# Designing a nanobody against a Barnesiella DUF721 protein

The target is a DUF721 domain-containing protein from Barnesiella: MQRKETQSIGDILDEILQTQKLDIGLDGARARQAWQETMGEVVAQYTEQLSYEKGTLIVTLTSAILRNELFMCRSQIIQKLNDKIGRQTIQNIIFK

The starting nanobody is: QVQLVESGGGSVQAGGSLRLSCAASGNVSSLAIMGWFRQGPGKEREGVASILLQIDLTYYTDSVKGRFTISQDNAKNTIYLQMNSLKPEDTAMYFCAGQGRGRDLGFFGFNGDYWGRGTQVTVSS

Predicted structure:
């Protein structure tokens, strides 16, 4: 009887971890791209820097007024960005 | 130059609804934000609702959340304010305002570059 080709629990866990690590690595790129594609050229004109860390998109804006007004709209922005990405990549946004 | 013209004001009983319109003409491609302000009797002008036109991002002052809806029709260069569940406290002259592109992009307060003449809304008890 030939040994059955079965995945051990360890093999399954390794595959899950590798897939999760790849998805986490791409989330930053997805979040930054979604900002650029979703927020339009007017907001992009004021966007100095984008970074992403563990569910948080960090946006540096050159306009204090726009920063305050976008902060008041955070929930809408998160929804629009995640809809563009197709998954719940962004849980929070920090405006600087 | 951008011209803003409001319409749709009037008198209604409390609990009623009105829809305001603001048509923009002229160099409308220069507009980044449009919105509604109001000034009640003996009160200072205050922001009511605003929309970032390119992305349809909306904002409301707390006193109108859930009752008022701002929207736009890009083909007509027009924004709307649907006002539901109106209260006597909503009685005011309603102004449309627009702000162009620039480093001092702002929305509430006196950063509007263009203003309409206003349309009166009166809510009776």
């Amino acid at each position: 009887m030939q040994r059955k080709e079965t995945q051990s629990i360890g093999d399954i866990l390794d595959e899950i971890l590798q897939t999760q690590k790849l998805d986490i690595g791409l989330d930053g790129a997805r979040a930054r791209q979604a900002w650029q594609e979703t927020m339009g050229e007017v907001v992009a004109q004021y966007t100095e820097q984008l970074s992403y860390e563990k569910g948080t998109l960090i946006v540096t804006l050159t306009s204090a007024i726009l920063r305050n007004e976008l902060f008041m709209c955070r929930s809408q922005i998160i929804q629009k960005l995640n809809d563009k990405i197709g998954r719940q990549t962004i849980q929070n946004i920090i405006f600087k | 130059q951008v011209q803003l013209v409001e319409s749709g004001g009037g008198s209604v009983q409390a609990g009623g609804s009105l829809r305001l319109s603001c048509a923009a003409s002229g160099n409308v491609s220069s507009l980044a934000i449009m919105g509604w302000f109001r000034q009640g009797p003996g009160k200072e002008r205050e922001g009511v609702a605003s929309i970032l036109l390119q992305i349809d991002l909306t904002y409301y002052t707390d006193s109108v959340k859930g009752r008022f809806t701002i929207s736009q029709d890009n083909a007509k260069n027009t924004i709307y304010l649907q006002m539901n569940s109106l209260k006597p406290e909503d009685t005011a002259m309603y102004f449309c305002a627009g702000q162009g592109r620039g480093r001092d992009l702002g929305f509430f307060g006196f950063n509007g570059d263009y203003w309409g003449r206003g349309t009166q809304v009166t809510v009776s008890s």

The site is mostly helical. Binder CDR2 lies against target M39–V42 and M72–K80, while CDR3 reaches target E41, V42, Y46, L66 and E69. Numbering is sequential along each chain, not an antibody scheme.

All structures and binding effects here are computed, not measured. Each mutant is made from, and compared with, the baseline: the best design so far.

## The edges of CDR2 and CDR3

Binder D56 grazes target Q76 and K80. What would you expect from D56F?

Result: Expect weaker binding, with no reliable pose modelled. An aromatic ring may suit this polar edge less than an acid does.

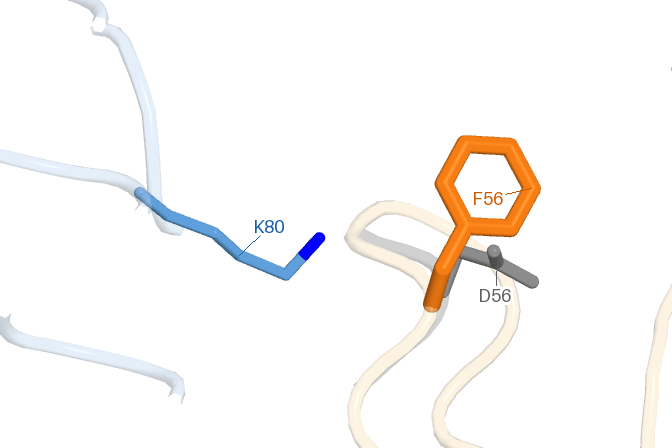
Close-up of D56F with target K80, showing the old side chain in gray, the new in orange and target residues in blue. Only one of the repeated predictions is pictured each time, with dashes for its possible hydrogen bonds; only those that persist from model to model count as bonds in the text.

Binder R101 forms a salt bridge with target E41 and rests on V42, while binder D104 skims target I65. What is the net effect of R101K with D104E?

Result: A predicted gain, and both replacements enter the baseline. K101 keeps arginine's contacts. E104 lies against target S63 and I65 and hydrogen-bonds to S63. Glutamate's longer reach may help, but neither replacement is tested alone.

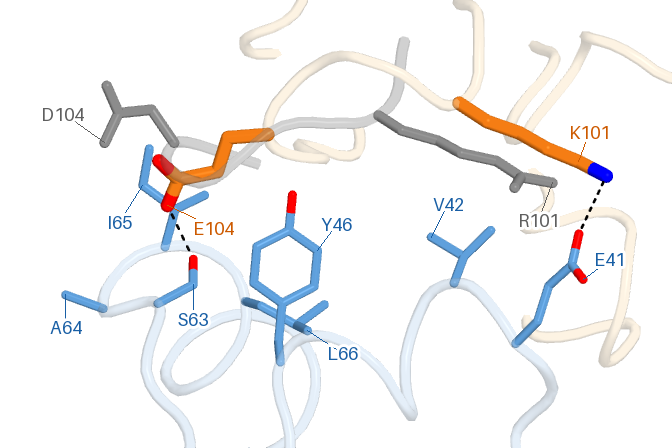
R101K and D104E with target E41, V42, Y46 and S63–L66.

Binder D56 now makes a backbone hydrogen bond to target K80. Can D56K be regarded as beneficial?

Result: No, it is predicted to be detrimental. K56 loses that bond and only brushes target Q76. Like phenylalanine, lysine removes a negative charge near K80, and it may add repulsion.

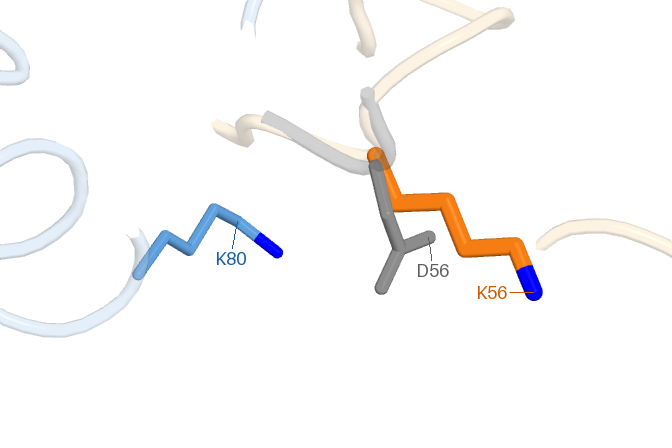
D56K with target K80.

## Around target C73

Binder L57 nestles against target C73, Q76 and I77. Binder F107 contacts target E69 and C73, its backbone hydrogen-bonding to E69. How would L57V with F107I change engagement?

Result: It greatly weakens predicted engagement, and no dependable pose emerges. Both side chains become smaller and beta-branched, perhaps leaving gaps, though either could be responsible.

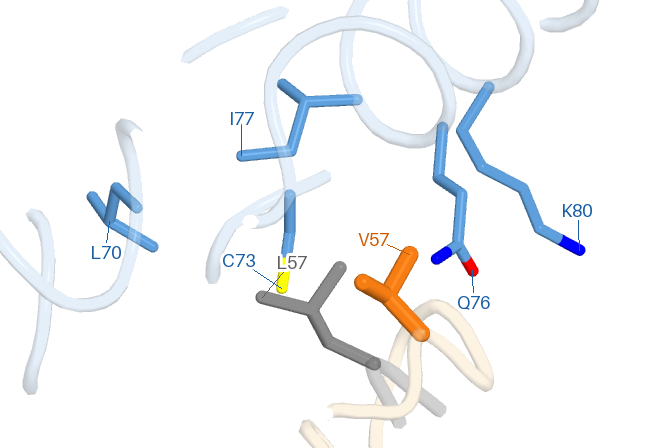
L57V with target L70, C73, Q76, I77 and K80.

L57Y puts a larger residue against the same target C73, Q76 and I77. Does it at least match the baseline?

Result: No, it is predicted to fall far short, again without a trustworthy pose. The space seems to fit leucine's shape better than a rigid ring.

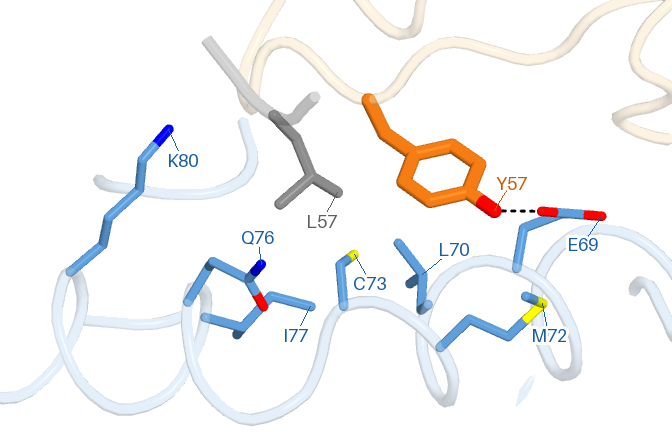
L57Y with target E69, L70, M72, C73, Q76, I77 and K80.

## The CDR3 tip

Binder G106 lightly touches target I65 and E69, beside binder F107 on target E69 and C73. What would you expect from G106S with F107W?

Result: Expect stronger binding, and the pair carries forward. S106 hydrogen-bonds to target E69, while W107 keeps phenylalanine's contacts and adds a bond to the E69 backbone. Both side chains offer hydrogen-bond donors, which may explain their joint benefit.

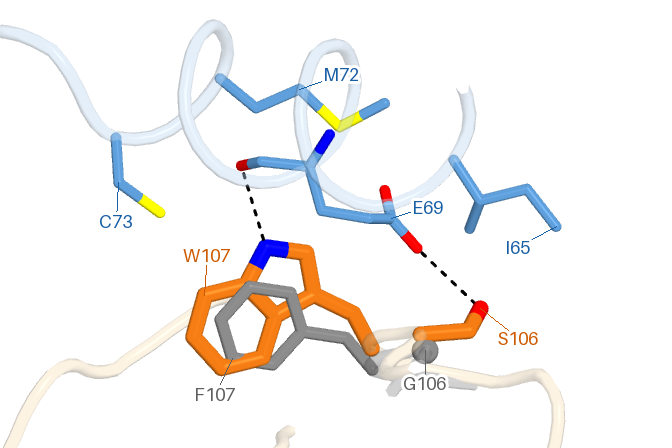
G106S and F107W with target I65, E69, M72 and C73.

Binder L105 sits on target V42 and L66. What is the net effect of L105P?

Result: A computed gain, giving a new baseline. P105 lies on target Y46 and L66, and binder E104 also meets Y46. Proline may stiffen the loop while still offering a nonpolar surface.

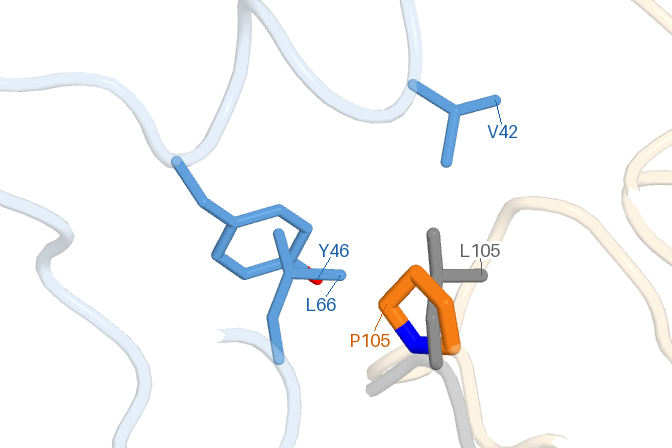
L105P with target V42, Y46 and L66.

## The loops facing target V42 and E69

Binder L52 makes only glancing contact with target V43. Is L52M beneficial?

Result: No, it is predicted to be inconsequential, so leucine stays. M52 skims target L66, E69 and L70, and binder A32 leaves target V42. One hydrophobic residue apparently serves about as well as the other.

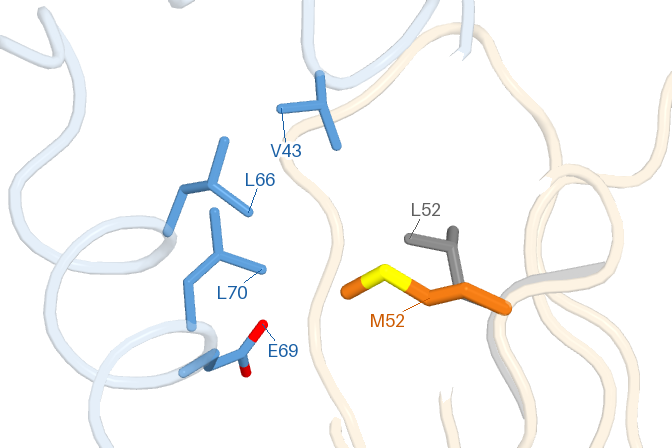
L52M with target V43, L66, E69 and L70.

Binder K101 pairs with target E41 and leans on V42. How would K101Y change engagement?

Result: It weakens modelled engagement. Y101 still touches V42 but cannot form the salt bridge, suggesting that positive charge matters here.

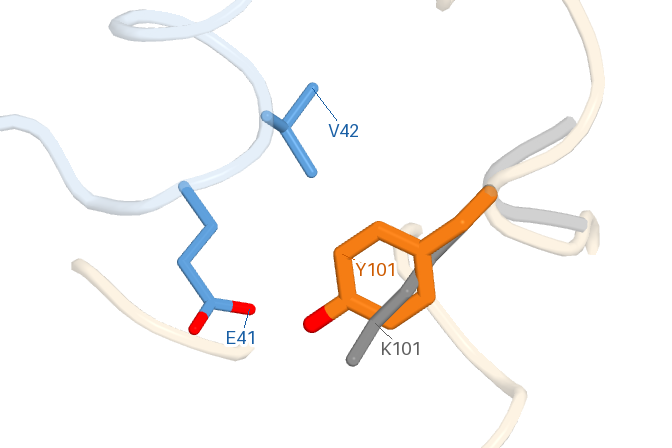
K101Y with target E41 and V42.

Binder L52 grazes target V43, and binder S106 hydrogen-bonds to target E69. Does L52Q with S106P hold up against the baseline?

Result: No, its predicted binding is far weaker. Q52 has no lasting target contact, and P106 trades the E69 bond for contact with target I65. Binder Q54 and I55 lose bonds to target E41 and K80, although binder D56 gains a salt bridge with K80. Both loops may have shifted.

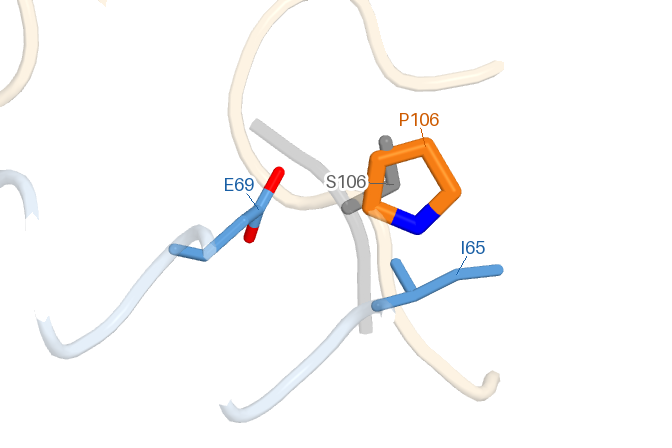
S106P with target I65 and E69.

What would you expect from S106P alone, replacing the serine bonded to target E69?

Result: Expect weaker binding, though less severely so. P106 again rests on target I65 and lacks a donor for E69, and binder E104 loses its bond to target S63. The comparison suggests that L52Q added harm, perhaps by putting a polar group in hydrophobic surroundings.

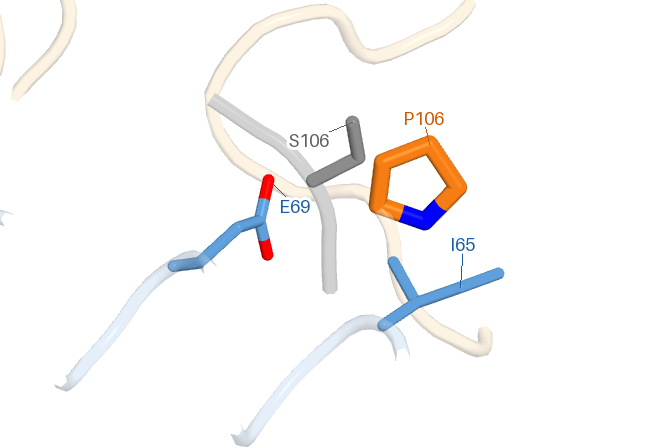
S106P alone with target I65 and E69.

## Binder Y59 and the CDR3 flank

Binder Y59 covers target M72 and C73. Binder E104 touches target Y46 and hydrogen-bonds to S63. What is the net effect of Y59N with E104Y?

Result: A large predicted loss. N59 reaches only C73, and Y104 contacts target Y46, S63 and I65 without the hydrogen bond. Either change could account for the decline.

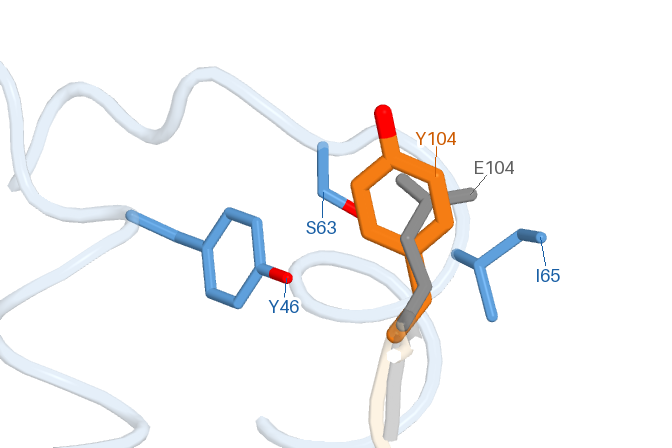
E104Y with target Y46, S63 and I65.

Y59F removes only the hydroxyl from the ring on target M72 and C73. Is that beneficial?

Result: No, it is modelled as highly detrimental. F59 holds no persistent target contact, and binder W107 gains contact with target L66 and L70 but loses hydrogen bonding to E69. The hydroxyl may help organize the loops, although tyrosine shows no direct bond to the target.

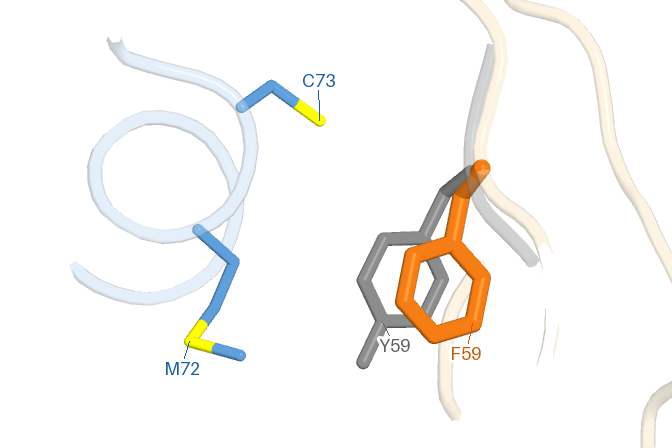
Y59F with target M72 and C73.

## The CDR3 base and the target C73 surface

Binder G112 has no consistent contact with the target. How would G112F change engagement?

Result: It strengthens predicted engagement and joins the baseline. F112 also stays off the target, and binder W107 loses some hydrogen bonding to target E69, so contacts do not explain the gain. The replacement might steady CDR3.

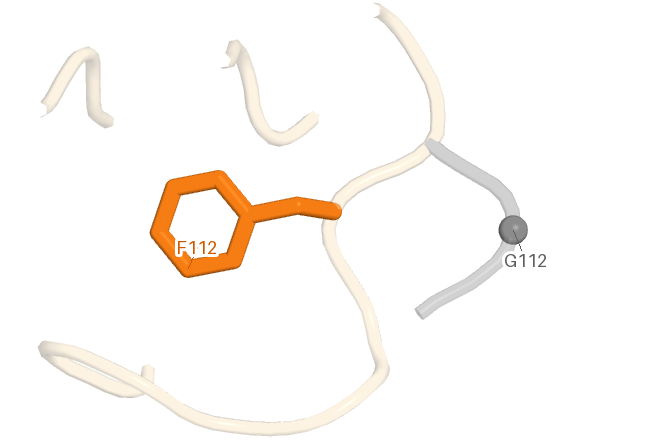
G112F with the old binder laid onto the new pose and no target residue near enough to draw.

Binder L57 now fits against target C73, Q76, I77 and K80. Does L57D do at least as well as the baseline?

Result: No, it is predicted to do far worse, yielding no reliable pose. Despite nearby K80, a short, charged side chain probably cannot replace leucine's hydrophobic fit.

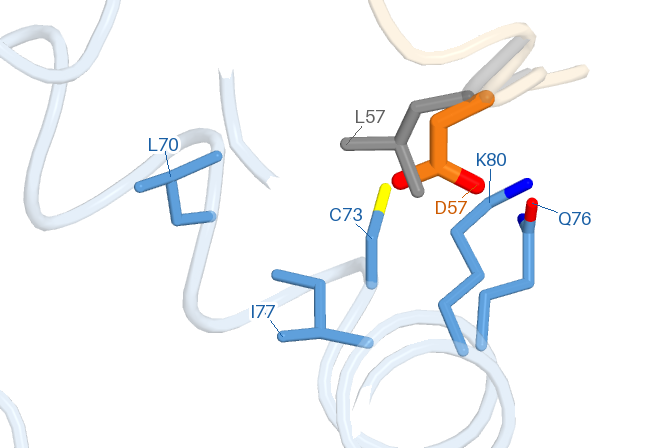
L57D laid onto the earlier design's pose, with target L70, C73, Q76, I77 and K80.

Binder R103 brushes target Y46, while binder W107 lies on target E69 and C73 and hydrogen-bonds to E69. What would you expect from R103Y with W107H?

Result: Expect much weaker binding. Y103 remains peripheral. H107 still touches E69 but loses the hydrogen bonds and C73, and binder S106 loses its E69 bond too. The smaller ring is a plausible cause, though it is not isolated.

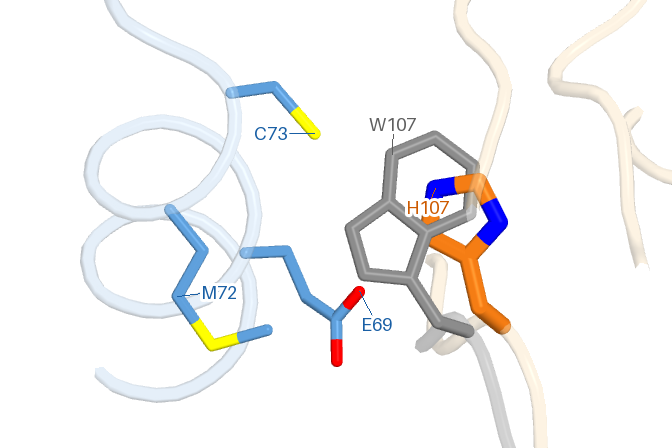
W107H with target E69, M72 and C73.

## What this target wants

The best design carries R101K, D104E, L105P, G106S, F107W and G112F. It has a confidently modelled interface and is predicted to bind far better than the start.

Its sequence is: QVQLVESGGGSVQAGGSLRLSCAASGNVSSLAIMGWFRQGPGKEREGVASILLQIDLTYYTDSVKGRFTISQDNAKNTIYLQMNSLKPEDTAMYFCAGQGKGREPSWFGFNFDYWGRGTQVTVSS

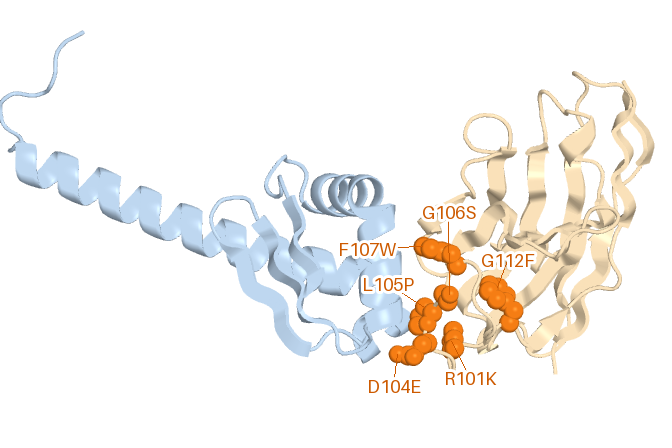
The whole final complex, with the target pale blue, the binder pale orange and side chains that differ from the start as orange spheres.

In CDR2, the predictions favor keeping L57 against target C73, Q76, I77 and K80, and Y59, hydroxyl included, on target M72 and C73. They also favor acidic D56 near target K80 and a hydrophobic residue at binder position 52.

In CDR3, they favor a positive charge at 101 for target E41, proline at 105 against target Y46 and L66, and phenylalanine at 112, away from the interface. E104 reaching target S63, and S106 and W107 bonding to target E69, are favored too, though each arrived in a pair.

They argue against a ring or an acid at binder position 57, phenylalanine or lysine at 56, phenylalanine at 59, tyrosine at 101 and proline at 106. Smaller residues at 107 also fare poorly in the models, but appear only alongside other replacements.